Scientist: The target is the tail terminator from Leucobacter, possibly just one domain of it: MSEFDAVRSLLADQPMLSGRVKDTAVTDRGEVVRDNYVVLFGAGPDELDDARYGSIPRPESDAEFEFPGRAVGTDPEAVRLILHAVRQVVGRKPLVAGRRCDPVVVDFDSVKVDNSVSPPLYFSDFWVRFWSRRA

The starting minibinder is: SPEERARRLRLLRRALFINFFAQKAKDRGDPKAAEFWSAWYRSYLAEHGLEHLSVSELREAVEELQAQ

Predicted starting complex, target first:
Amino acid sequence: MSEFDAVRSLLADQPMLSGRVKDTAVTDRGEVVRDNYVVLFGAGPDELDDARYGSIPRPESDAEFEFPGRAVGTDPEAVRLILHAVRQVVGRKPLVAGRRCDPVVVDFDSVKVDNSVSPPLYFSDFWVRFWSRRA
Amino acid sequence: SPEERARRLRLLRRALFINFFAQKAKDRGDPKAAEFWSAWYRSYLAEHGLEHLSVSELREAVEELQAQ
Repeated sequence: MSEFDAVRSLLADQPMLSGRVKDTAVTDRGEVVRDNYVVLFGAGPDELDDARYGSIPRPESDAEFEFPGRAVGTDPEAVRLILHAVRQVVGRKPLVAGRRCDPVVVDFDSVKVDNSVSPPLYFSDFWVRFWSRRA
Repeated sequence: SPEERARRLRLLRRALFINFFAQKAKDRGDPKAAEFWSAWYRSYLAEHGLEHLSVSELREAVEELQAQ
């Protein structure tokens, strides 16, 4: 229903990302998930308000949204495949009741290594941004 | 240039966004989440040459660019 939920749905609709879109990178037990997946941050009402760039934080105002995400993989090629799937949402419009959303743009950072775990995990951060406008 | 201004503004806003999640995790008493976001914040600042700026200085830089 929210802008976050709409972007999450765009990602989850990608075949490669089915069952691989998560809300958190760290479990309550502190265990790192060793898999190929994507995390989209900003799932709650508080995170939604902070993801919003605009002069007036009202539902009927136009606002630019930006959600950080992270692609994680067991090797760099796995991350690149996940990033390819994320790239497929570029140009798609989030569907939010009562809003008119512009096509999303995704900015990608470089692939990095997490050496704090063994074997290492690889990741790349990305930012999904778009305007959500009054209908 | 307008393009450079827009890129700089996004870069600074993203730093503040990452820090906000670190503060939220700290406020709710979740030290593992707080460290996750804080490590990302430090890494993000270092990657973009911003490690010499405080959070307050980042906010001021955003405001200055928005005033242009």

Colleague: All structures and effects of mutations here are computed predictions, not measurements.

Scientist: The first round changes the binder's phenylalanine 36 to proline. Phe36, in helix 2, packs against the target's Ala25, Val26 and Phe41. Would the binder hold on more firmly?

Colleague: No, less firmly, by the prediction, so the starting design remains the template, our best so far. The variant has no reliable placement on the target. Proline removes the aromatic ring and probably disturbs the helix too.

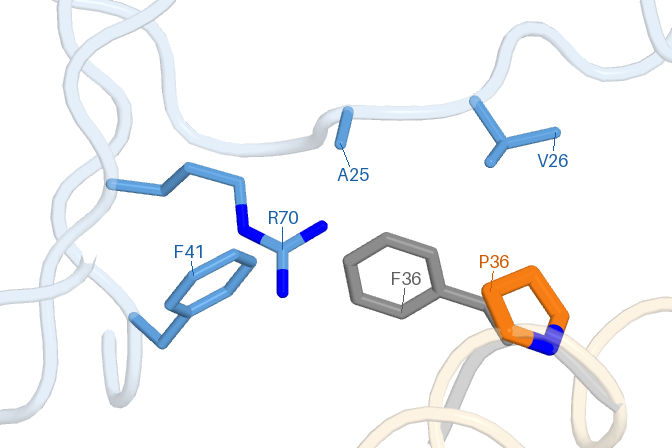
Phenylalanine 36 to proline, overlaid on the earlier pose, with the old side chain gray, the new one orange and the target's Ala25, Val26, Phe41 and Arg70 blue. Throughout, dashed lines are the polar contacts of just the one model drawn; some don't hold up in repeat predictions, and the text doesn't count them.

Scientist: Lysine 32, also in helix 2, touches Gly30 in a target loop. What is the verdict on mutating it to histidine?

Colleague: Beneficial, as modelled, and it enters the template. His32 keeps Gly30 and adds the target's Arg29. A mostly neutral ring may sit beside that arginine more comfortably than a positive lysine does.

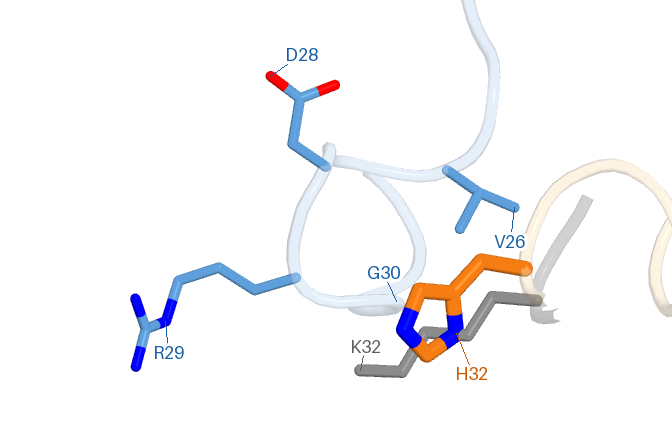
Lysine 32 to histidine, with the target's Asp28, Arg29 and Gly30.

Scientist: Suppose the template acquires arginine 10 to asparagine. Arg10, in helix 1, lies against the target's Arg129 despite their like charges. Which way does binding move?

Colleague: Sharply downward, in the prediction, and the binder's position becomes uncertain. Arginines can stack their flat ends together, so that packing may outweigh the repulsion.

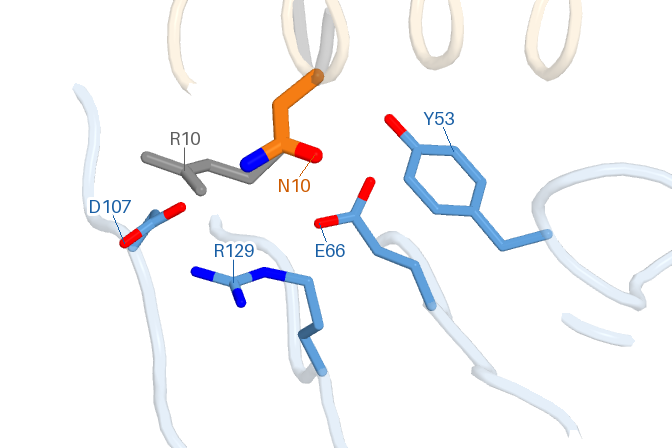
Arginine 10 to asparagine, near the target's Glu66, Asp107 and Arg129.

Scientist: Phenylalanine 21, in helix 1, rests on the target's Glu47 and Pro68. Would leucine grip more tightly?

Colleague: No, the predicted grip is far weaker, with no dependable pose. Leucine is hydrophobic too, but its shorter, branched shape may fit this surface poorly.

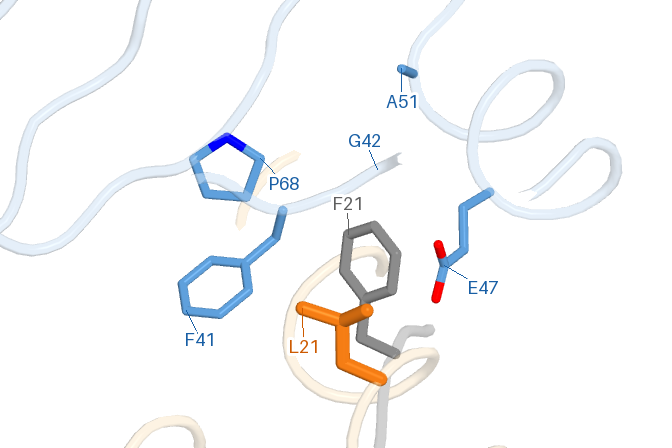
Phenylalanine 21 to leucine, with the target's Phe41, Glu47 and Pro68.

Scientist: Your verdict on histidine 32 to phenylalanine, where the binder meets the target's Arg29 and Gly30?

Colleague: Neutral, as computed, so histidine stays. Phe32 touches the same two residues, suggesting that a flat ring matters more than histidine's nitrogens.

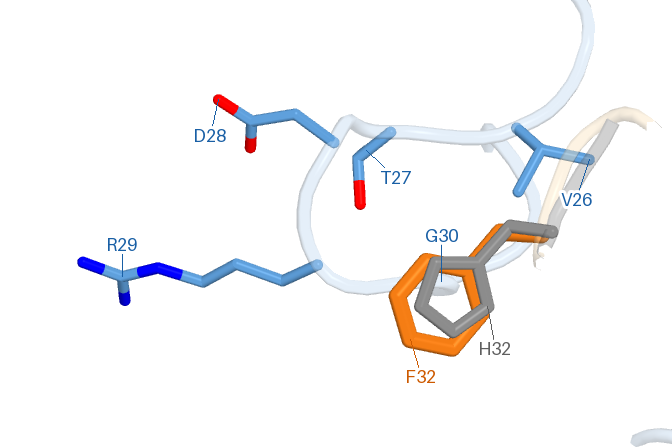
Histidine 32 to phenylalanine, beside the target's Arg29 and Gly30.

Scientist: The binder's own glutamate 47, in helix 2, forms a salt bridge with the target's Lys112 but also sits near its Asp109. Where does binding go with leucine there?

Colleague: Downward, the prediction says, and the docking is left in doubt. Losing the salt bridge probably costs more than escaping the aspartate saves.

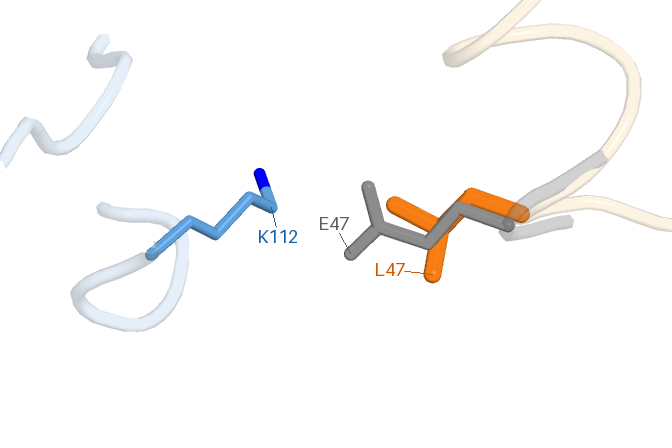
The binder's glutamate 47 to leucine, with the target's Lys112.

Scientist: Would arginine 10 to glycine, removing the side chain that leans on the target's Arg129, give a firmer hold?

Colleague: No, a looser one is expected, with no clear binding position. Glycine offers nothing to pack with and tends to destabilize helices.

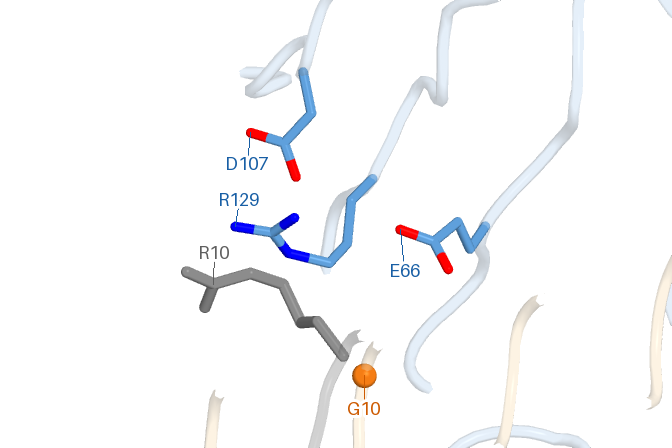
Arginine 10 to glycine, near the target's Glu66, Asp107 and Arg129.

Scientist: And the verdict on arginine 10 to aspartate, reversing the charge that faces the target's Arg129?

Colleague: Detrimental, as modelled, even though Asp10 forms a salt bridge with Arg129. The packing is lost, and the nearby target residues Glu66 and Asp107 may disfavor another acid. A new salt bridge does not guarantee a gain.

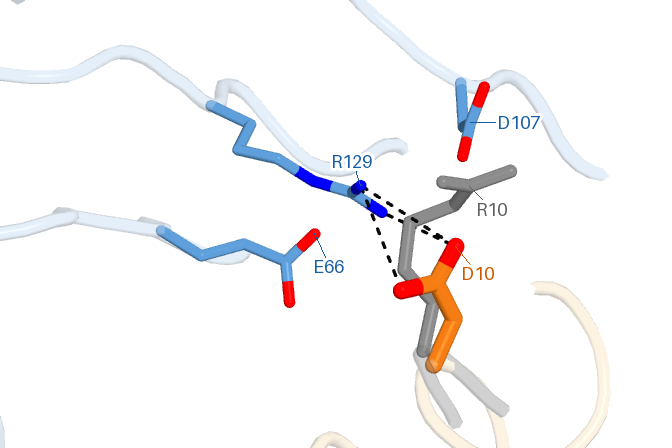
Arginine 10 to aspartate, with the target's Arg129, Glu66 and Asp107.

Scientist: Arginine 59, in the binder's helix 3, has no lasting contact with the target. If it becomes lysine, where does binding go?

Colleague: Probably nowhere; the prediction stays flat and Arg59 remains. Lys59 keeps the charge and likewise makes no consistent contact.

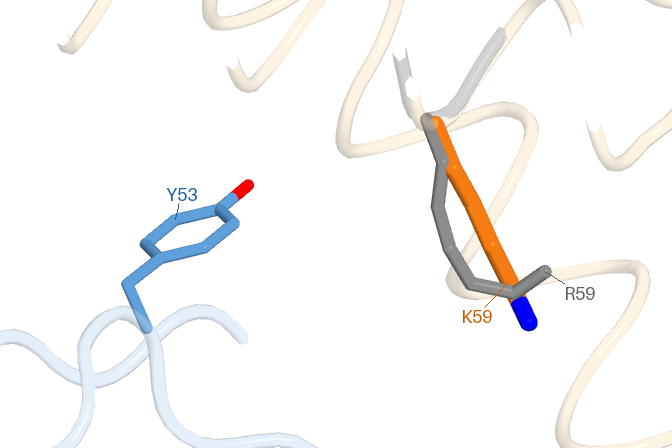
Arginine 59 to lysine, shown with the target's Tyr53.

Scientist: Would phenylalanine 21 to methionine, replacing the ring on the target's Glu47 and Pro68, hold more firmly?

Colleague: Yes, much more firmly in the prediction, and Met21 joins the template. It keeps the target's Glu47 but loses Pro68, so contacts alone don't explain the gain. Perhaps its flexible, unbranched chain fits where a rigid ring or branched leucine is awkward.

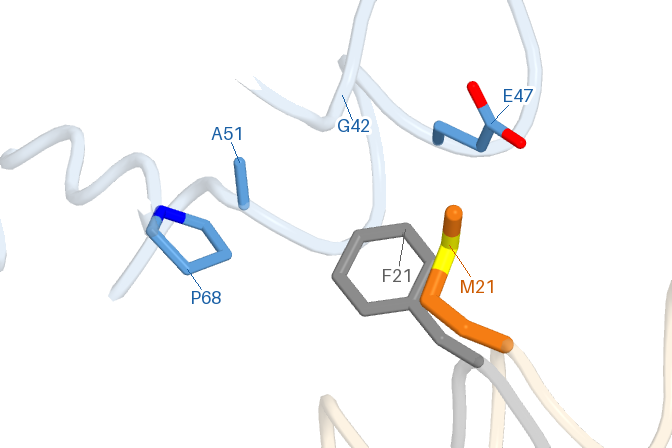
Phenylalanine 21 to methionine, with the target's Glu47 and Pro68.

Scientist: Phenylalanine 17, in helix 1, packs against the target's Asp50 and Pro68. How do you judge isoleucine there?

Colleague: Detrimental, as computed. Ile17 keeps Pro68 and reaches the target's Trp127 but lets go of Asp50. Elsewhere, the binder's Arg13 gains a salt bridge with the target's Glu64, and the binder's Trp37 meets Pro68. These apparently cannot make up for the ring's broad surface.

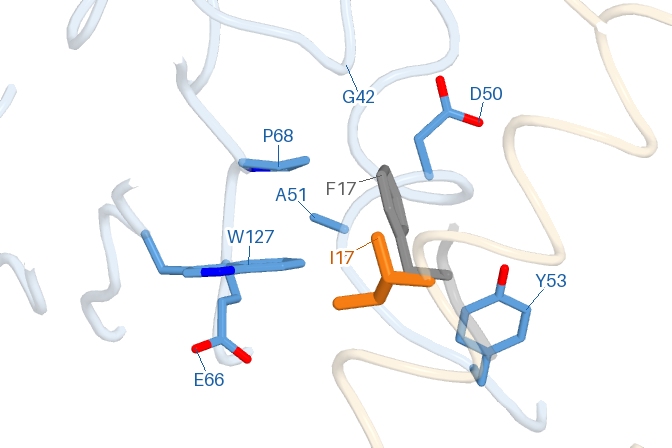
Phenylalanine 17 to isoleucine, among the target's Asp50, Pro68 and Trp127.

Scientist: Tryptophan 40, in helix 2, packs on the target's Phe41, Arg70 and Asp125 and hydrogen-bonds to that aspartate. Which way does phenylalanine take binding?

Colleague: Downward, by the prediction. Phe40 only touches Asp125 and, lacking the indole NH, cannot make the hydrogen bond. The binder's Arg10 and Lys24 gain salt bridges with the target's Asp107 and Asp50, respectively, and its Tyr44 meets the target's Trp127. Tryptophan's size and hydrogen bond seem to be worth more.

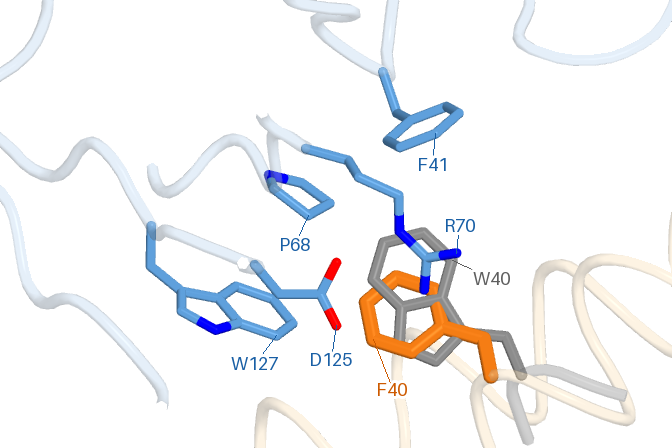
Tryptophan 40 to phenylalanine, with the target's Phe41, Arg70 and Asp125.

Scientist: Phenylalanine 36 now contacts the target's Arg70 as well as Ala25, Val26 and Phe41. Would glutamate bind more strongly?

Colleague: No, predicted binding is much weaker, and no trustworthy pose emerges. Glutamate could in principle pair with Arg70, but burying a charge against the three nonpolar residues is probably costly.

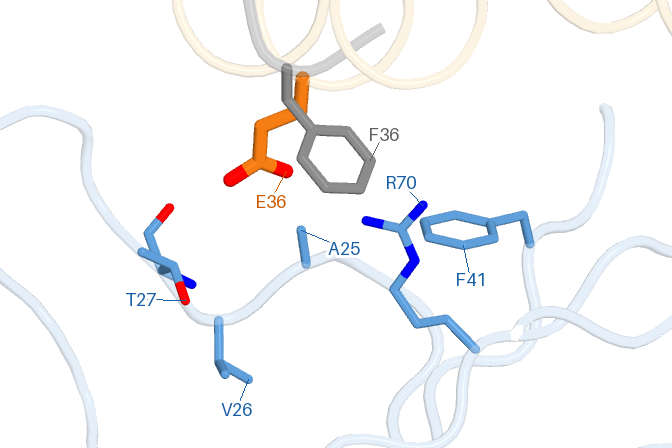
Phenylalanine 36 to glutamate, with the target's Ala25, Val26, Phe41 and Arg70.

Scientist: What is the verdict on arginine 10 to phenylalanine, putting a ring in place of the charge against the target's Arg129?

Colleague: Strongly detrimental, as modelled, with the binder's placement unresolved. Bulk alone seems insufficient. Since asparagine, glycine and aspartate also fall short, the site may need arginine's combination of reach and positive charge near the target's acids.

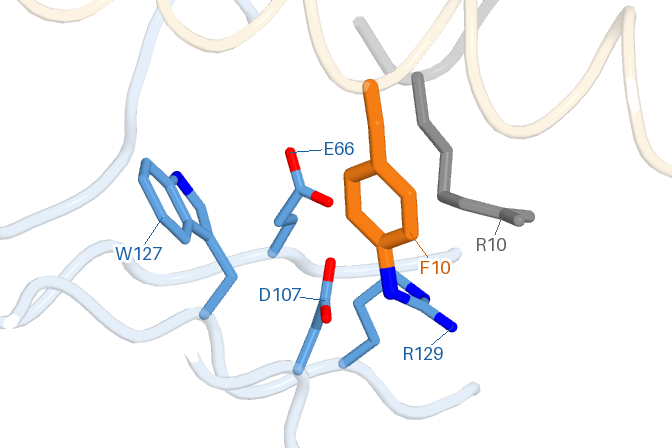
Arginine 10 to phenylalanine, near the target's Glu66, Asp107, Trp127 and Arg129.

Scientist: Imagine tryptophan 37 to phenylalanine. Trp37, in helix 2, packs against the target's Phe41. Which direction does binding take?

Colleague: Steeply upward, in the prediction, and the template takes Phe37. It still touches Phe41. The binder's Met21 shifts from the target's Glu47 to Phe41, while the binder's Phe20 gains the target's Asp46 and Glu47. The smaller ring may let its neighbors settle more snugly.

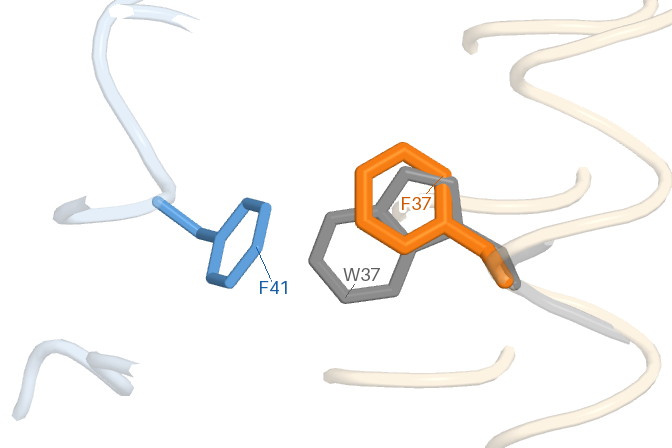
Tryptophan 37 to phenylalanine, beside the target's Phe41.

Scientist: The binder's glutamine 66, in helix 3, makes no regular contact with the target. Would isoleucine tighten the hold?

Colleague: No, the expected hold is about as firm as before, so Gln66 stays. Ile66 doesn't engage the target either, which probably explains it.

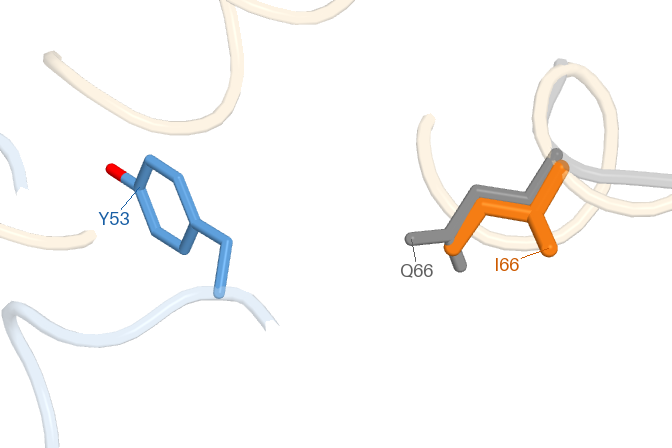
Glutamine 66 to isoleucine, shown with the target's Tyr53.

Scientist: Your verdict on histidine 32 to glutamate, replacing the ring against the target's Arg29 and Gly30?

Colleague: Strongly detrimental, as computed. Glu32 keeps only Gly30 and forms no salt bridge with Arg29. The ring's packing is gone, and the target's nearby Asp28 may repel the new charge.

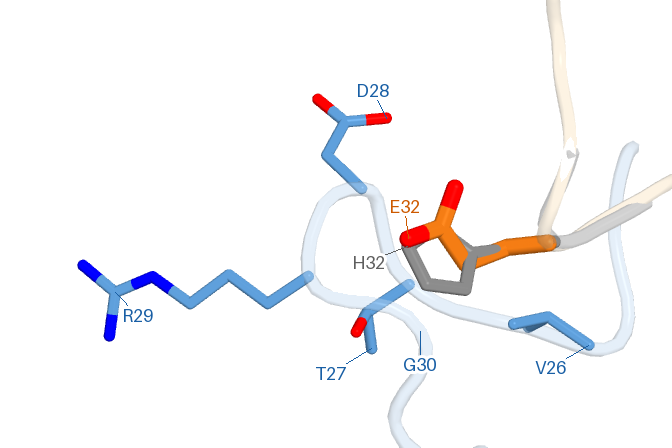
Histidine 32 to glutamate, with the target's Asp28, Arg29 and Gly30.

Scientist: If phenylalanine 36, against the target's Ala25, Val26, Phe41 and Arg70, becomes tyrosine, where does binding move?

Colleague: Probably nowhere; predicted binding is level, so Phe36 stays. Tyr36 keeps the three nonpolar contacts and hydrogen-bonds to Arg70, which the binder's Trp40 now touches too. The ring seems to do the work, and the new bond may merely repay the water it displaces.

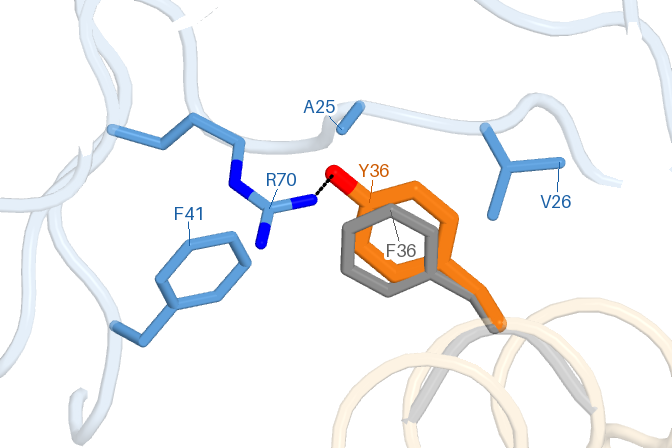
Phenylalanine 36 to tyrosine, with the target's Ala25, Val26, Phe41 and Arg70.

Scientist: Which design comes out best overall?

Colleague: The one carrying lysine 32 to histidine, phenylalanine 21 to methionine and tryptophan 37 to phenylalanine. It is predicted to bind far better than the start, with a confidently modelled interface. Its sequence is: SPEERARRLRLLRRALFINFMAQKAKDRGDPHAAEFFSAWYRSYLAEHGLEHLSVSELREAVEELQAQ

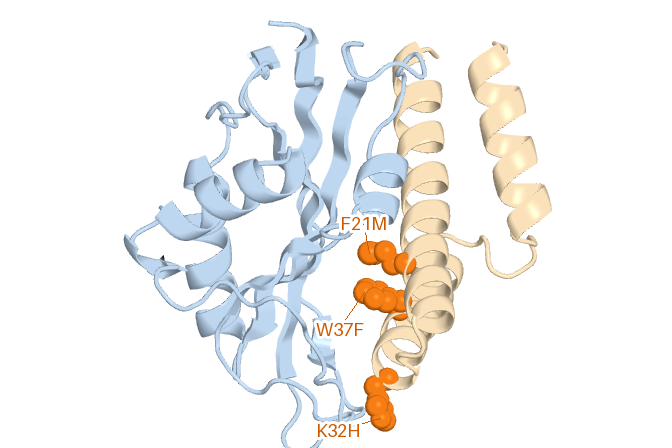
The final complex, with the target pale blue, the binder pale orange and the side chains that differ from the start as orange spheres.

Scientist: So what does this target want from a binder?

Colleague: The predictions favor a well-fitted hydrophobic cluster around the target's Phe41: flexible methionine at binder position 21, phenylalanine or tyrosine at 36, phenylalanine at 37, and tryptophan at 40, which also hydrogen-bonds to the target's Asp125. They favor phenylalanine at 17, over the target's Asp50 and Pro68, and a ring at 32, against its Arg29 and Gly30.

Among the binder's charges, they favor keeping Arg10 beside the target's Arg129 and Glu47 paired with the target's Lys112. The binder's Arg14 also forms modelled salt bridges with the target's Glu66 and Asp107, as do its Lys24 and Arg28 with the target's Asp46 and Glu47, respectively, though no round tests those positions.

They disfavor acids at binder positions 10, 32 and 36, proline at 36, leucine at 21 and smaller side chains at 17 and 40, while the two mutations in helix 3 make little difference. Throughout, fit seems to count for more than simply adding bulk or polar bonds.